Tuning an antibody against a carrier domain

The target is a carrier domain-containing protein from Streptomycetaceae: MTPRRRATPEESMHSSRIRTHAQAVWAKVLSTDVDDTTDFFESGGHSFAAMRITVLLDEALQTRTETQLLFDYPLFADYVAALTTSLDAPSLDPADRPQQ

The starting binder is an antibody Fv: VH: QVQLQQSDAELVKPGASVKISCKASGYTSILLNIHWVKQKPEQGLEWIGYIDLYYDKTKYNEKFKGKATLTADKSSSTAYMQLNSLTSEDSAVYFCKMRSVFYWGQGTTLTVSS VL: DIVMTQSQKFMSTSLGNRVSVTCKASQNIFIAVAWFQQKPGQSPKTLIYSATKRLSGVPDRFTGSGSGTDFTLTINNVQSEDLAEYFCQQSDRGVPTFGGGTKLEIK

Backbone model:
Amino acid sequence: MTPRRRATPEESMHSSRIRTHAQAVWAKVLSTDVDDTTDFFESGGHSFAAMRITVLLDEALQTRTETQLLFDYPLFADYVAALTTSLDAPSLDPADRPQQ
Amino acid sequence: QVQLQQSDAELVKPGASVKISCKASGYTSILLNIHWVKQKPEQGLEWIGYIDLYYDKTKYNEKFKGKATLTADKSSSTAYMQLNSLTSEDSAVYFCKMRSVFYWGQGTTLTVSS
Amino acid sequence: DIVMTQSQKFMSTSLGNRVSVTCKASQNIFIAVAWFQQKPGQSPKTLIYSATKRLSGVPDRFTGSGSGTDFTLTINNVQSEDLAEYFCQQSDRGVPTFGGGTKLEIK
């Protein structure tokens, strides 16, 4: 297994921008402070809130993501990592793209 | 592609402990949230909990707190579930899975018998 | 916890028919439902997520519908390999919970 390479400064700034938007949107929808260890469901999240987060983030980042991503990665840091990976990958219909 | 390989079936005596493993194979598995599910024929499926291999965070179904302990070895991409103080009620098939709903382990049958 | 109820434990049908498996949530779960197929001696296989979205590789004859509390998995043109048990699961909030399952028999 090849270890994940250390991010370059440009990649770190890209991920930081995604994290900043995600943190603001989660905090707004969940009405709470959000950090890397925040769990979506433990913070009162539910599927409608997940859809609201997804819509707001799609608008902020000018992209299309699936609400299922939040269900798959309910820990904030995991969600940001998964979202970042999804936005950097070749564009595929989520229904046609298996999760890694 | 990601696959989840679980340890072999176990036959154990009441009161013992058992540790079931779930090895993820596939390059990107380091970001895995591994979930554990119990299946009994008459009672269906029950969620036990999950472990985040990257952030070392666990969450348990309250019903299984004290019964199940979830751990992981990041270097081998392996999640573990230890079941303690075994009784016949713990006899079941145990699955690991990714929450993403795409990947289930093959199941590990646990039989608790005197 | 959210209770997921599959009111029919057994269903029987013939090849080529259309069959519908239902699932009712004890409270509004929006669209946070997944459907699984489990054949005898095998682990569950995901068919549908987010109530209607078919996983890649799942035949078109499987469709999901519903929102809120009432959800349906429809199998059109039933094939012999569709002999299995079908479960729903909610992921809306709290502890994920599963329906009791519906066993489909094919005559």
């Amino acid at each position: 297994m090849t270890p994940r390479r250390r991010a370059t400064p440009e990649e770190s700034m890209h991920s930081s921008r995604i994290r900043t938007h995600a943190q603001a949107v989660w905090a707004k929808v969940l009405s709470t402070d959000v950090d890397d260890t925040t769990d979506f469901f433990e913070s009162g999240g539910h599927s409608f809130a997940a859809m609201r987060i997804t819509v707001l983030l799609d608008e902020a980042l000018q992209t299309r993501t699936e609400t299922q991503l939040l269900f798959d990665y309910p820990l904030f840091a995991d969600y940001v990592a998964a979202l970042t990976t999804s936005l950097d990958a070749p564009s595929l219909d989520p229904a046609d793209r298996p999760q890694q | 592609q990601v696959q989840l390989q679980q340890s072999d079936a176990e036959l154990v005596k009441p009161g013992a402990s058992v540790k079931i493993s779930c090895k993820a194979s596939g390059y990107t598995s380091i970001l895995l949230n591994i979930h554990w599910v119990k299946q009994k024929p008459e009672q269906g499926l029950e969620w036990i909990g999950y472990i985040d291999l990257y952030y070392d965070k666990t969450k348990y179904n309250e019903k299984f707190k004290g019964k199940a302990t979830l751990t992981a070895d990041k270097s081998s991409s392996t999640a573990y579930m230890q079941l303690n103080s075994l009784t016949s009620e713990d006899s079941a098939v145990y699955f690991c899975k990714m929450r993403s709903v795409f990947y289930w382990g093959q199941g590990t049958t646990l039989t608790v018998s005197s | 916890d959210i209770v997921m109820t599959q009111s029919q434990k057994f269903m029987s049908t013939s090849l080529g028919n259309r069959v519908s498996v239902t699932c009712k949530a004890s409270q509004n779960i929006f669209i946070a439902v997944a459907w699984f197929q489990q054949k005898p001696g095998q682990s569950p296989k995901t068919l549908i997520y987010s109530a209607t979205k078919r996983l890649s590789g799942v035949p078109d004859r499987f469709t999901g519908s519903g929102s809120g509390t009432d959800f349906t998995l429809t199998i059109n043109n039933v094939q012999s390999e569709d002999l299995a048990e079908y479960f729903c699961q909610q992921s809306d909030r709290g502890v994920p919970t599963f329906g009791g399952g519906t066993k489909l028999e094919i005559k």

H: and L: mark the antibody's heavy and light chains, each numbered sequentially, and target residues have no prefix. All structures and binding effects here are model predictions, so experiments could tell a different story.

At the start, the light chain covers the target's S47, F48, M51 and Q68, with a salt bridge to E66. Both chains meet F71. The heavy chain reaches F41, L75 and A81, along with the acidic D39, E42 and D72.

1. What do H:F102I and L:K53M do together? H:F102 has no steady target contact, while L:K53 forms the salt bridge with E66. Result: Predicted binding is weaker, and the model finds no reliable pose. Methionine cannot pair with an acid, which may explain the loss, but the mutations are not separated. The starting design remains the running best.

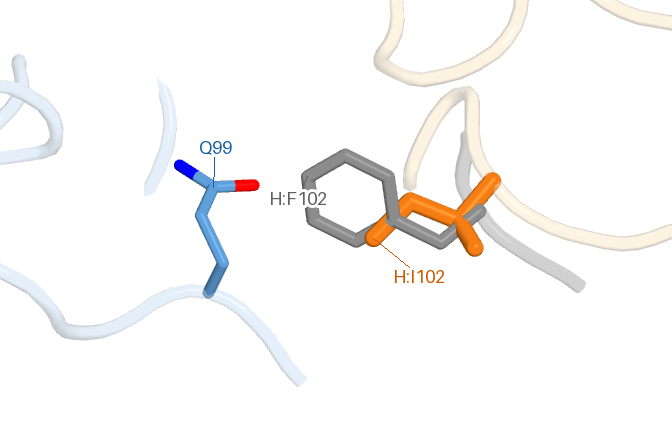
H:F102I near Q99, with the old side chain gray, the new one orange and target residues blue. These views use one predicted model apiece and draw its polar contacts as dashes; the description keeps to bonds found in a majority of the models.

2. How does L:S91Y fare? This CDR-L3 serine only grazes F41 and F71. Result: Predicted binding is improved, making this the running best. The tyrosine hydrogen-bonds to Q68 and rests against Q68 and F71, probably filling space that serine left open. The pose shifts, and H:R99 trades its packing on F41 and F71 for a salt bridge with D72.

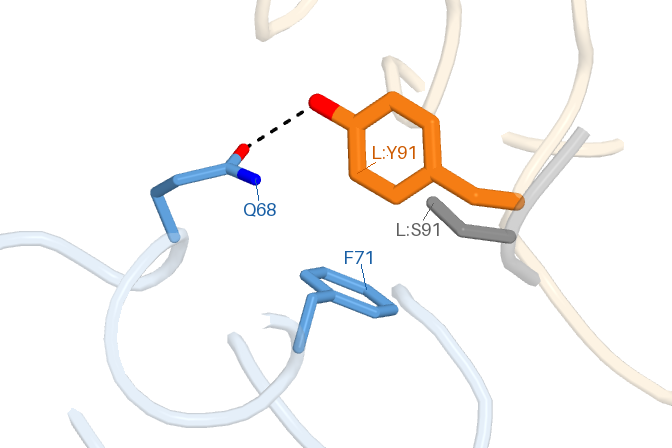
L:S91Y with Q68 and F71.

3. What happens with H:K57N and H:R99Y? H:K57 forms a salt bridge with E42, and H:R99 lies against D72 and pairs with D72 and D93. Result: Predicted binding is much weaker, with no dependable pose, and the pair is dropped. Removing positive charges from this acidic surface is a plausible cause, though their shares are unknown.

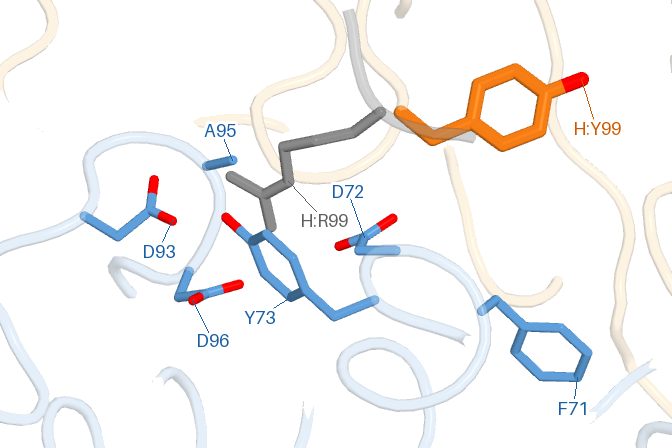
H:R99Y overlaid on the earlier pose, with F71, D72, Y73 and D93.

4. What about L:F30L with L:R93G? L:F30 sits against S47 and M51, and L:R93 against H46. Result: The pair gives stronger predicted binding and joins the running best. Leucine keeps the old contacts and adds F48, while glycine merely brushes F41. L:N28 also reaches F48, and H:K57 loses its bridge to E42. Leucine may fit this greasy helix face better, but either mutation could be responsible.

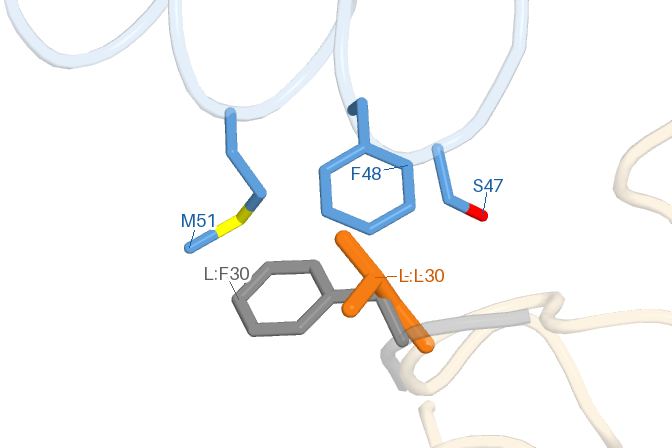
L:F30L with S47, F48 and M51.

5. How do L:L55N and L:S56P affect the interface? In CDR-L2, L:L55 touches A95 and the backbone of L:S56 hydrogen-bonds to D93. Result: Predicted binding is sharply reduced, no clear pose emerges, and neither is kept. Proline lacks a backbone NH and restricts the loop, while asparagine removes a hydrophobic side chain, so either could be the cause.

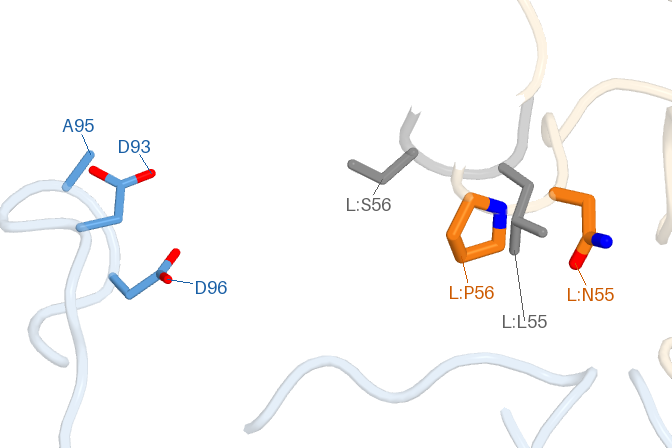
L:S56P and L:L55N with D93, A95 and D96.

6. What does L:I29V do? This CDR-L1 isoleucine hydrogen-bonds to S47 through its backbone. Result: Predicted binding is far weaker, without a reliable pose, so isoleucine stays. Valine offers the same backbone, and the contacts do not explain the drop.

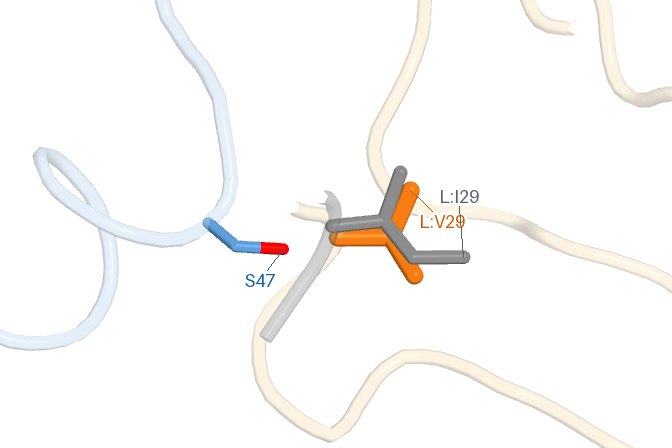
L:I29V overlaid on the earlier pose, with S47.

7. What comes of H:S29A and H:Y50F? H:S29 touches Q99, and H:Y50 lies against P74. Result: The model cannot settle on a pose, and predicted binding is much reduced. Both are discarded. Each removes a hydroxyl, and the tyrosine hydrogen-bonded to D39 in the starting design, but the recent contacts give no clear explanation.

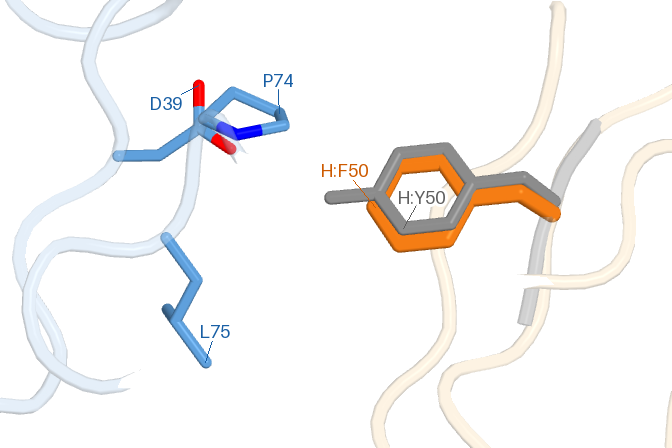
H:Y50F overlaid on the earlier pose, with D39, P74 and L75.

8. How does H:S100M compare? This CDR-H3 serine hydrogen-bonds to Q68 and D72, and its backbone also bonds to D72. Result: Predicted binding is essentially unchanged, and the running best stands. Methionine keeps the backbone bond and swaps the side-chain bonds for packing on F41. The pose shifts, restoring the H:K57 bridge to E42 but losing contacts with Y73, P74 and A81. Gains and losses seem to cancel.

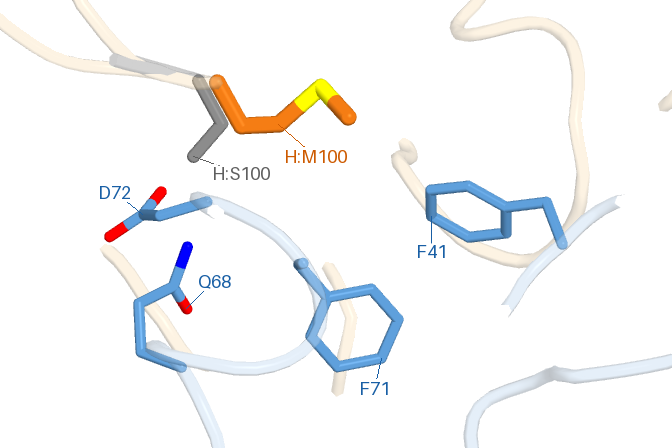
H:S100M with F41, Q68, F71 and D72.

9. What follows from H:T28N and H:F102H? H:T28 makes no lasting target contact, while H:F102 now rests on Q68 and A95. Result: Predicted binding is much weaker, no trustworthy pose is found, and the pair is set aside. A polar ring may sit poorly at H:102, but the H:28 change could matter as much.

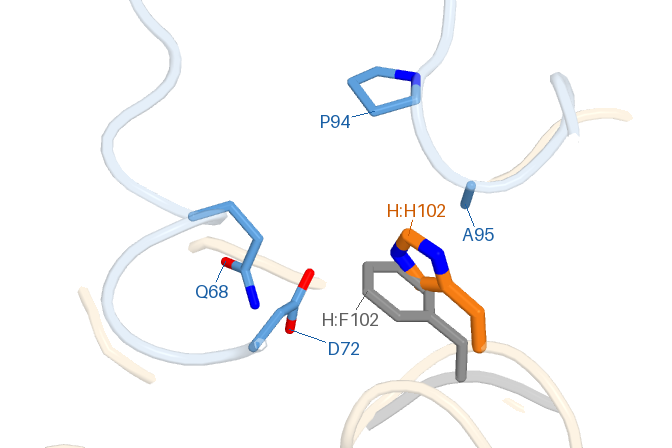
H:F102H overlaid on the earlier pose, with Q68, D72, P94 and A95.

10. What if H:Y55H accompanies H:S100M? H:Y55 lies across L75, A77 and D78, and H:S100 bonds to Q68 and D72. Result: Predicted binding is stronger, and both enter the running best. Histidine stays against L75 and hydrogen-bonds to D78, methionine behaves as before, and H:K57 gains a salt bridge with D39. Since H:S100M alone was neutral, histidine probably makes the difference, as a compact ring that can donate a hydrogen bond to the acid.

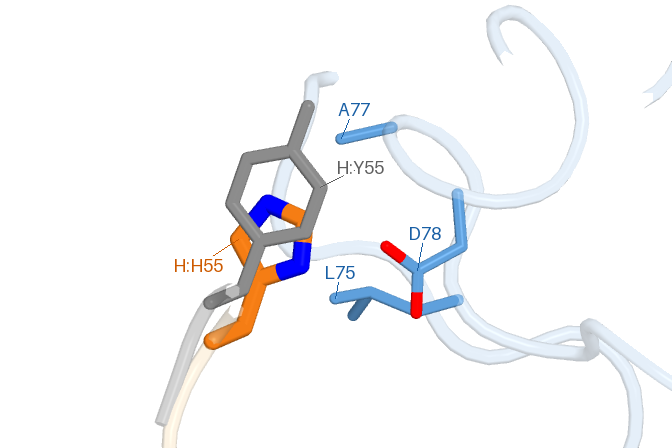
H:Y55H with L75, A77 and D78.

11. How do H:Y54K, H:F102G, L:L55F and L:G93N work together? H:Y54 and L:L55 have no steady contacts here, H:F102 touches Q68 and D72, and L:G93 skims F41, G45 and H46. Result: All four are carried forward, with improved predicted binding. The new side chains hardly engage the target, although lysine brings a positive charge near D78. H:V101 gains a backbone hydrogen bond to D72, while H:M100 leaves F41. Glycine may let CDR-H3 settle closer, but no mutation can be credited alone.

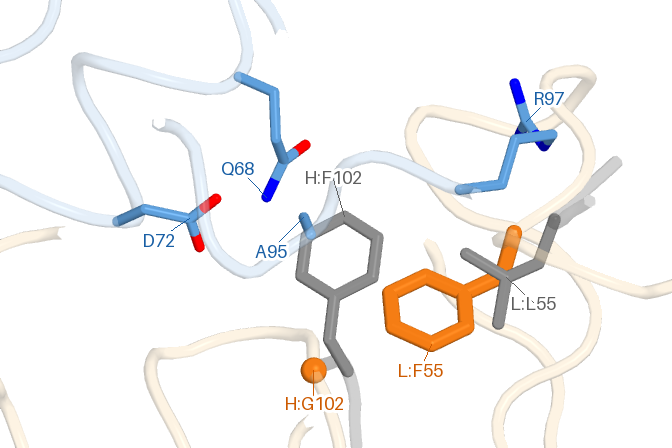
H:F102G and L:L55F with Q68, D72, A95 and R97.

12. What is the effect of H:L31F and H:Y103R? H:L31 nestles against Y73, D78, A81 and A82, while H:Y103 grazes D96. Result: Predicted binding stays about level, so neither is adopted. Phenylalanine keeps leucine's contacts except D78, and arginine forms a salt bridge with D96. A bridge to the target's probably mobile tail may be worth little.

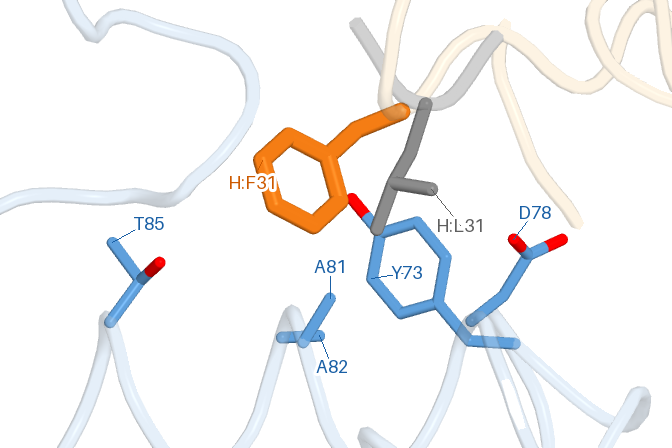
H:L31F with Y73, D78, A81, A82 and T85.

13. What do H:I30F, H:D52M, L:I29K and L:F55Y change? H:I30 touches R4, H:D52 sits near the like-charged D78, L:I29 makes its backbone bond to S47, and L:F55 has no steady contact. Result: There is little change in predicted binding, and the running best holds. Methionine removes the charge repulsion and meets P74 and L75. In the shifted pose, however, the R4 contact goes, L:L30 leaves S47 and F48, and L:I31 takes over the backbone bond to S47. These effects may offset one another.

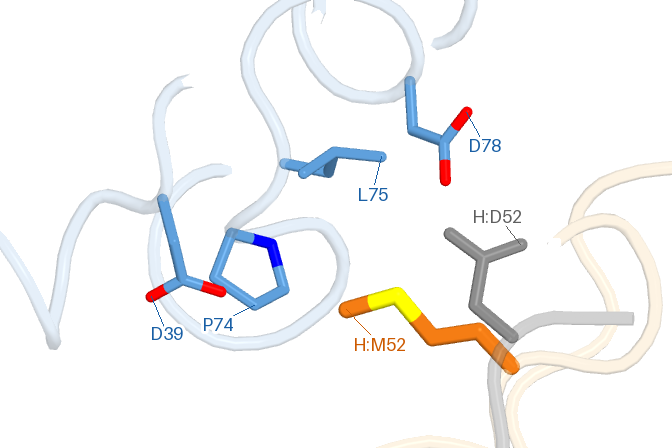
H:D52M with D39, P74, L75 and D78.

14. What happens with H:T28L, L:R54L, L:F55I and L:N93Y? Of the old residues, only L:N93 meets the target, lightly, at F41 and G45. Result: Predicted binding is greatly reduced, and all four are left behind. The new residues at most graze Q100 and G45, while the pose shifts and L:A32 loses F71. Altered loop shapes could be responsible, since direct contacts explain little.

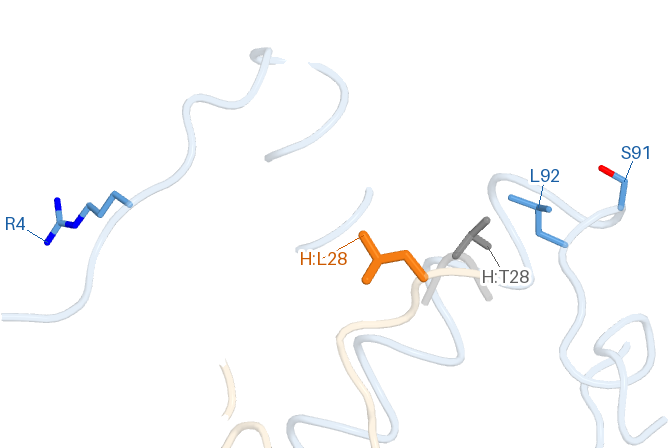
H:T28L with R4, S91 and L92.

15. How does L:A32K fare? This CDR-L1 alanine sits against F71. Result: Predicted binding is far weaker, so alanine is retained. Lysine still touches F71 and adds a hydrogen bond to T67, but the pose moves. A long, charged side chain probably crowds a spot suited to a methyl group.

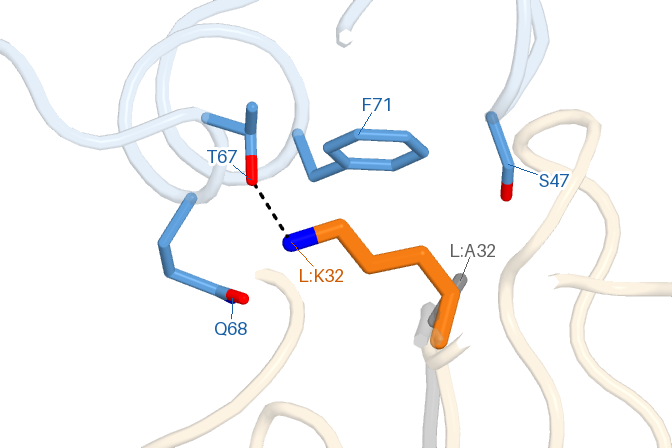
L:A32K with S47, T67, Q68 and F71.

16. What does L:Y91K do? The tyrosine hydrogen-bonds to Q68 and lies against Q68 and F71. Result: With lysine, predicted binding is much weaker and the pose is unresolved, so tyrosine stays. Serine also did worse here, suggesting that the site suits a broad ring with a polar tip.

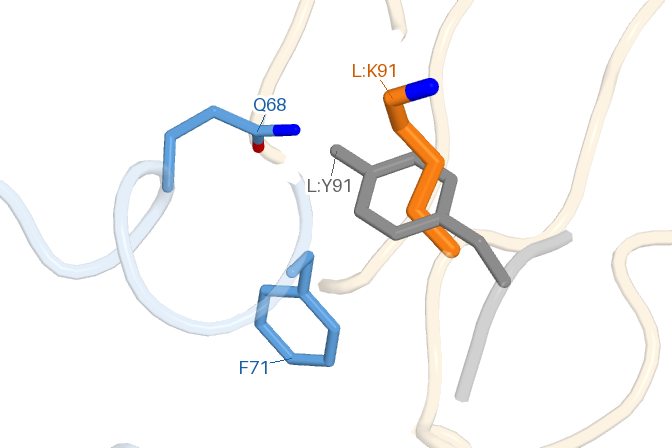
L:Y91K overlaid on the earlier pose, with Q68 and F71.

The best design overall is variant 11, with a confidently modelled interface and far stronger predicted binding than the start. It carries H:Y54K, H:Y55H, H:S100M, H:F102G, L:F30L, L:L55F, L:S91Y and L:R93N.

Its sequences are: VH: QVQLQQSDAELVKPGASVKISCKASGYTSILLNIHWVKQKPEQGLEWIGYIDLKHDKTKYNEKFKGKATLTADKSSSTAYMQLNSLTSEDSAVYFCKMRMVGYWGQGTTLTVSS VL: DIVMTQSQKFMSTSLGNRVSVTCKASQNILIAVAWFQQKPGQSPKTLIYSATKRFSGVPDRFTGSGSGTDFTLTINNVQSEDLAEYFCQQYDNGVPTFGGGTKLEIK

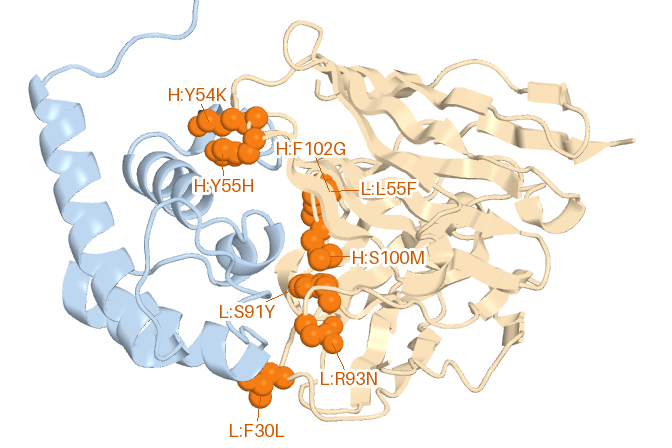
The final complex, with the target pale blue, the binder pale orange and side chains that differ from the start as orange spheres.

What does this target want? Around Q68 and F71, the predictions favor tyrosine at L:91 and a small side chain at L:32, the preferences best supported by single mutations. Nearby, L:Y49 and L:S50 also engage Q68. The S47, F48 and M51 patch takes a hydrophobic residue such as L:L30, with L:I29 and L:D92 hydrogen-bonding to S47.

Opposite the acids, the predictions favor positive charges and hydrogen-bond donors: H:R99 and the CDR-H3 backbone at D72, H:K57 at D39 and E42, L:K53 at E66, and H:H55 at D78. Much of this evidence comes from combined mutations. H:L31 supplies hydrophobic cover for Y73, A81 and A82.

The predictions argue against lysine beside F71, valine at L:29 and combinations that strip away the positive charges facing those acids. Conservative substitutions are not automatically safe, and an extra hydrogen bond or salt bridge does not guarantee stronger predicted binding.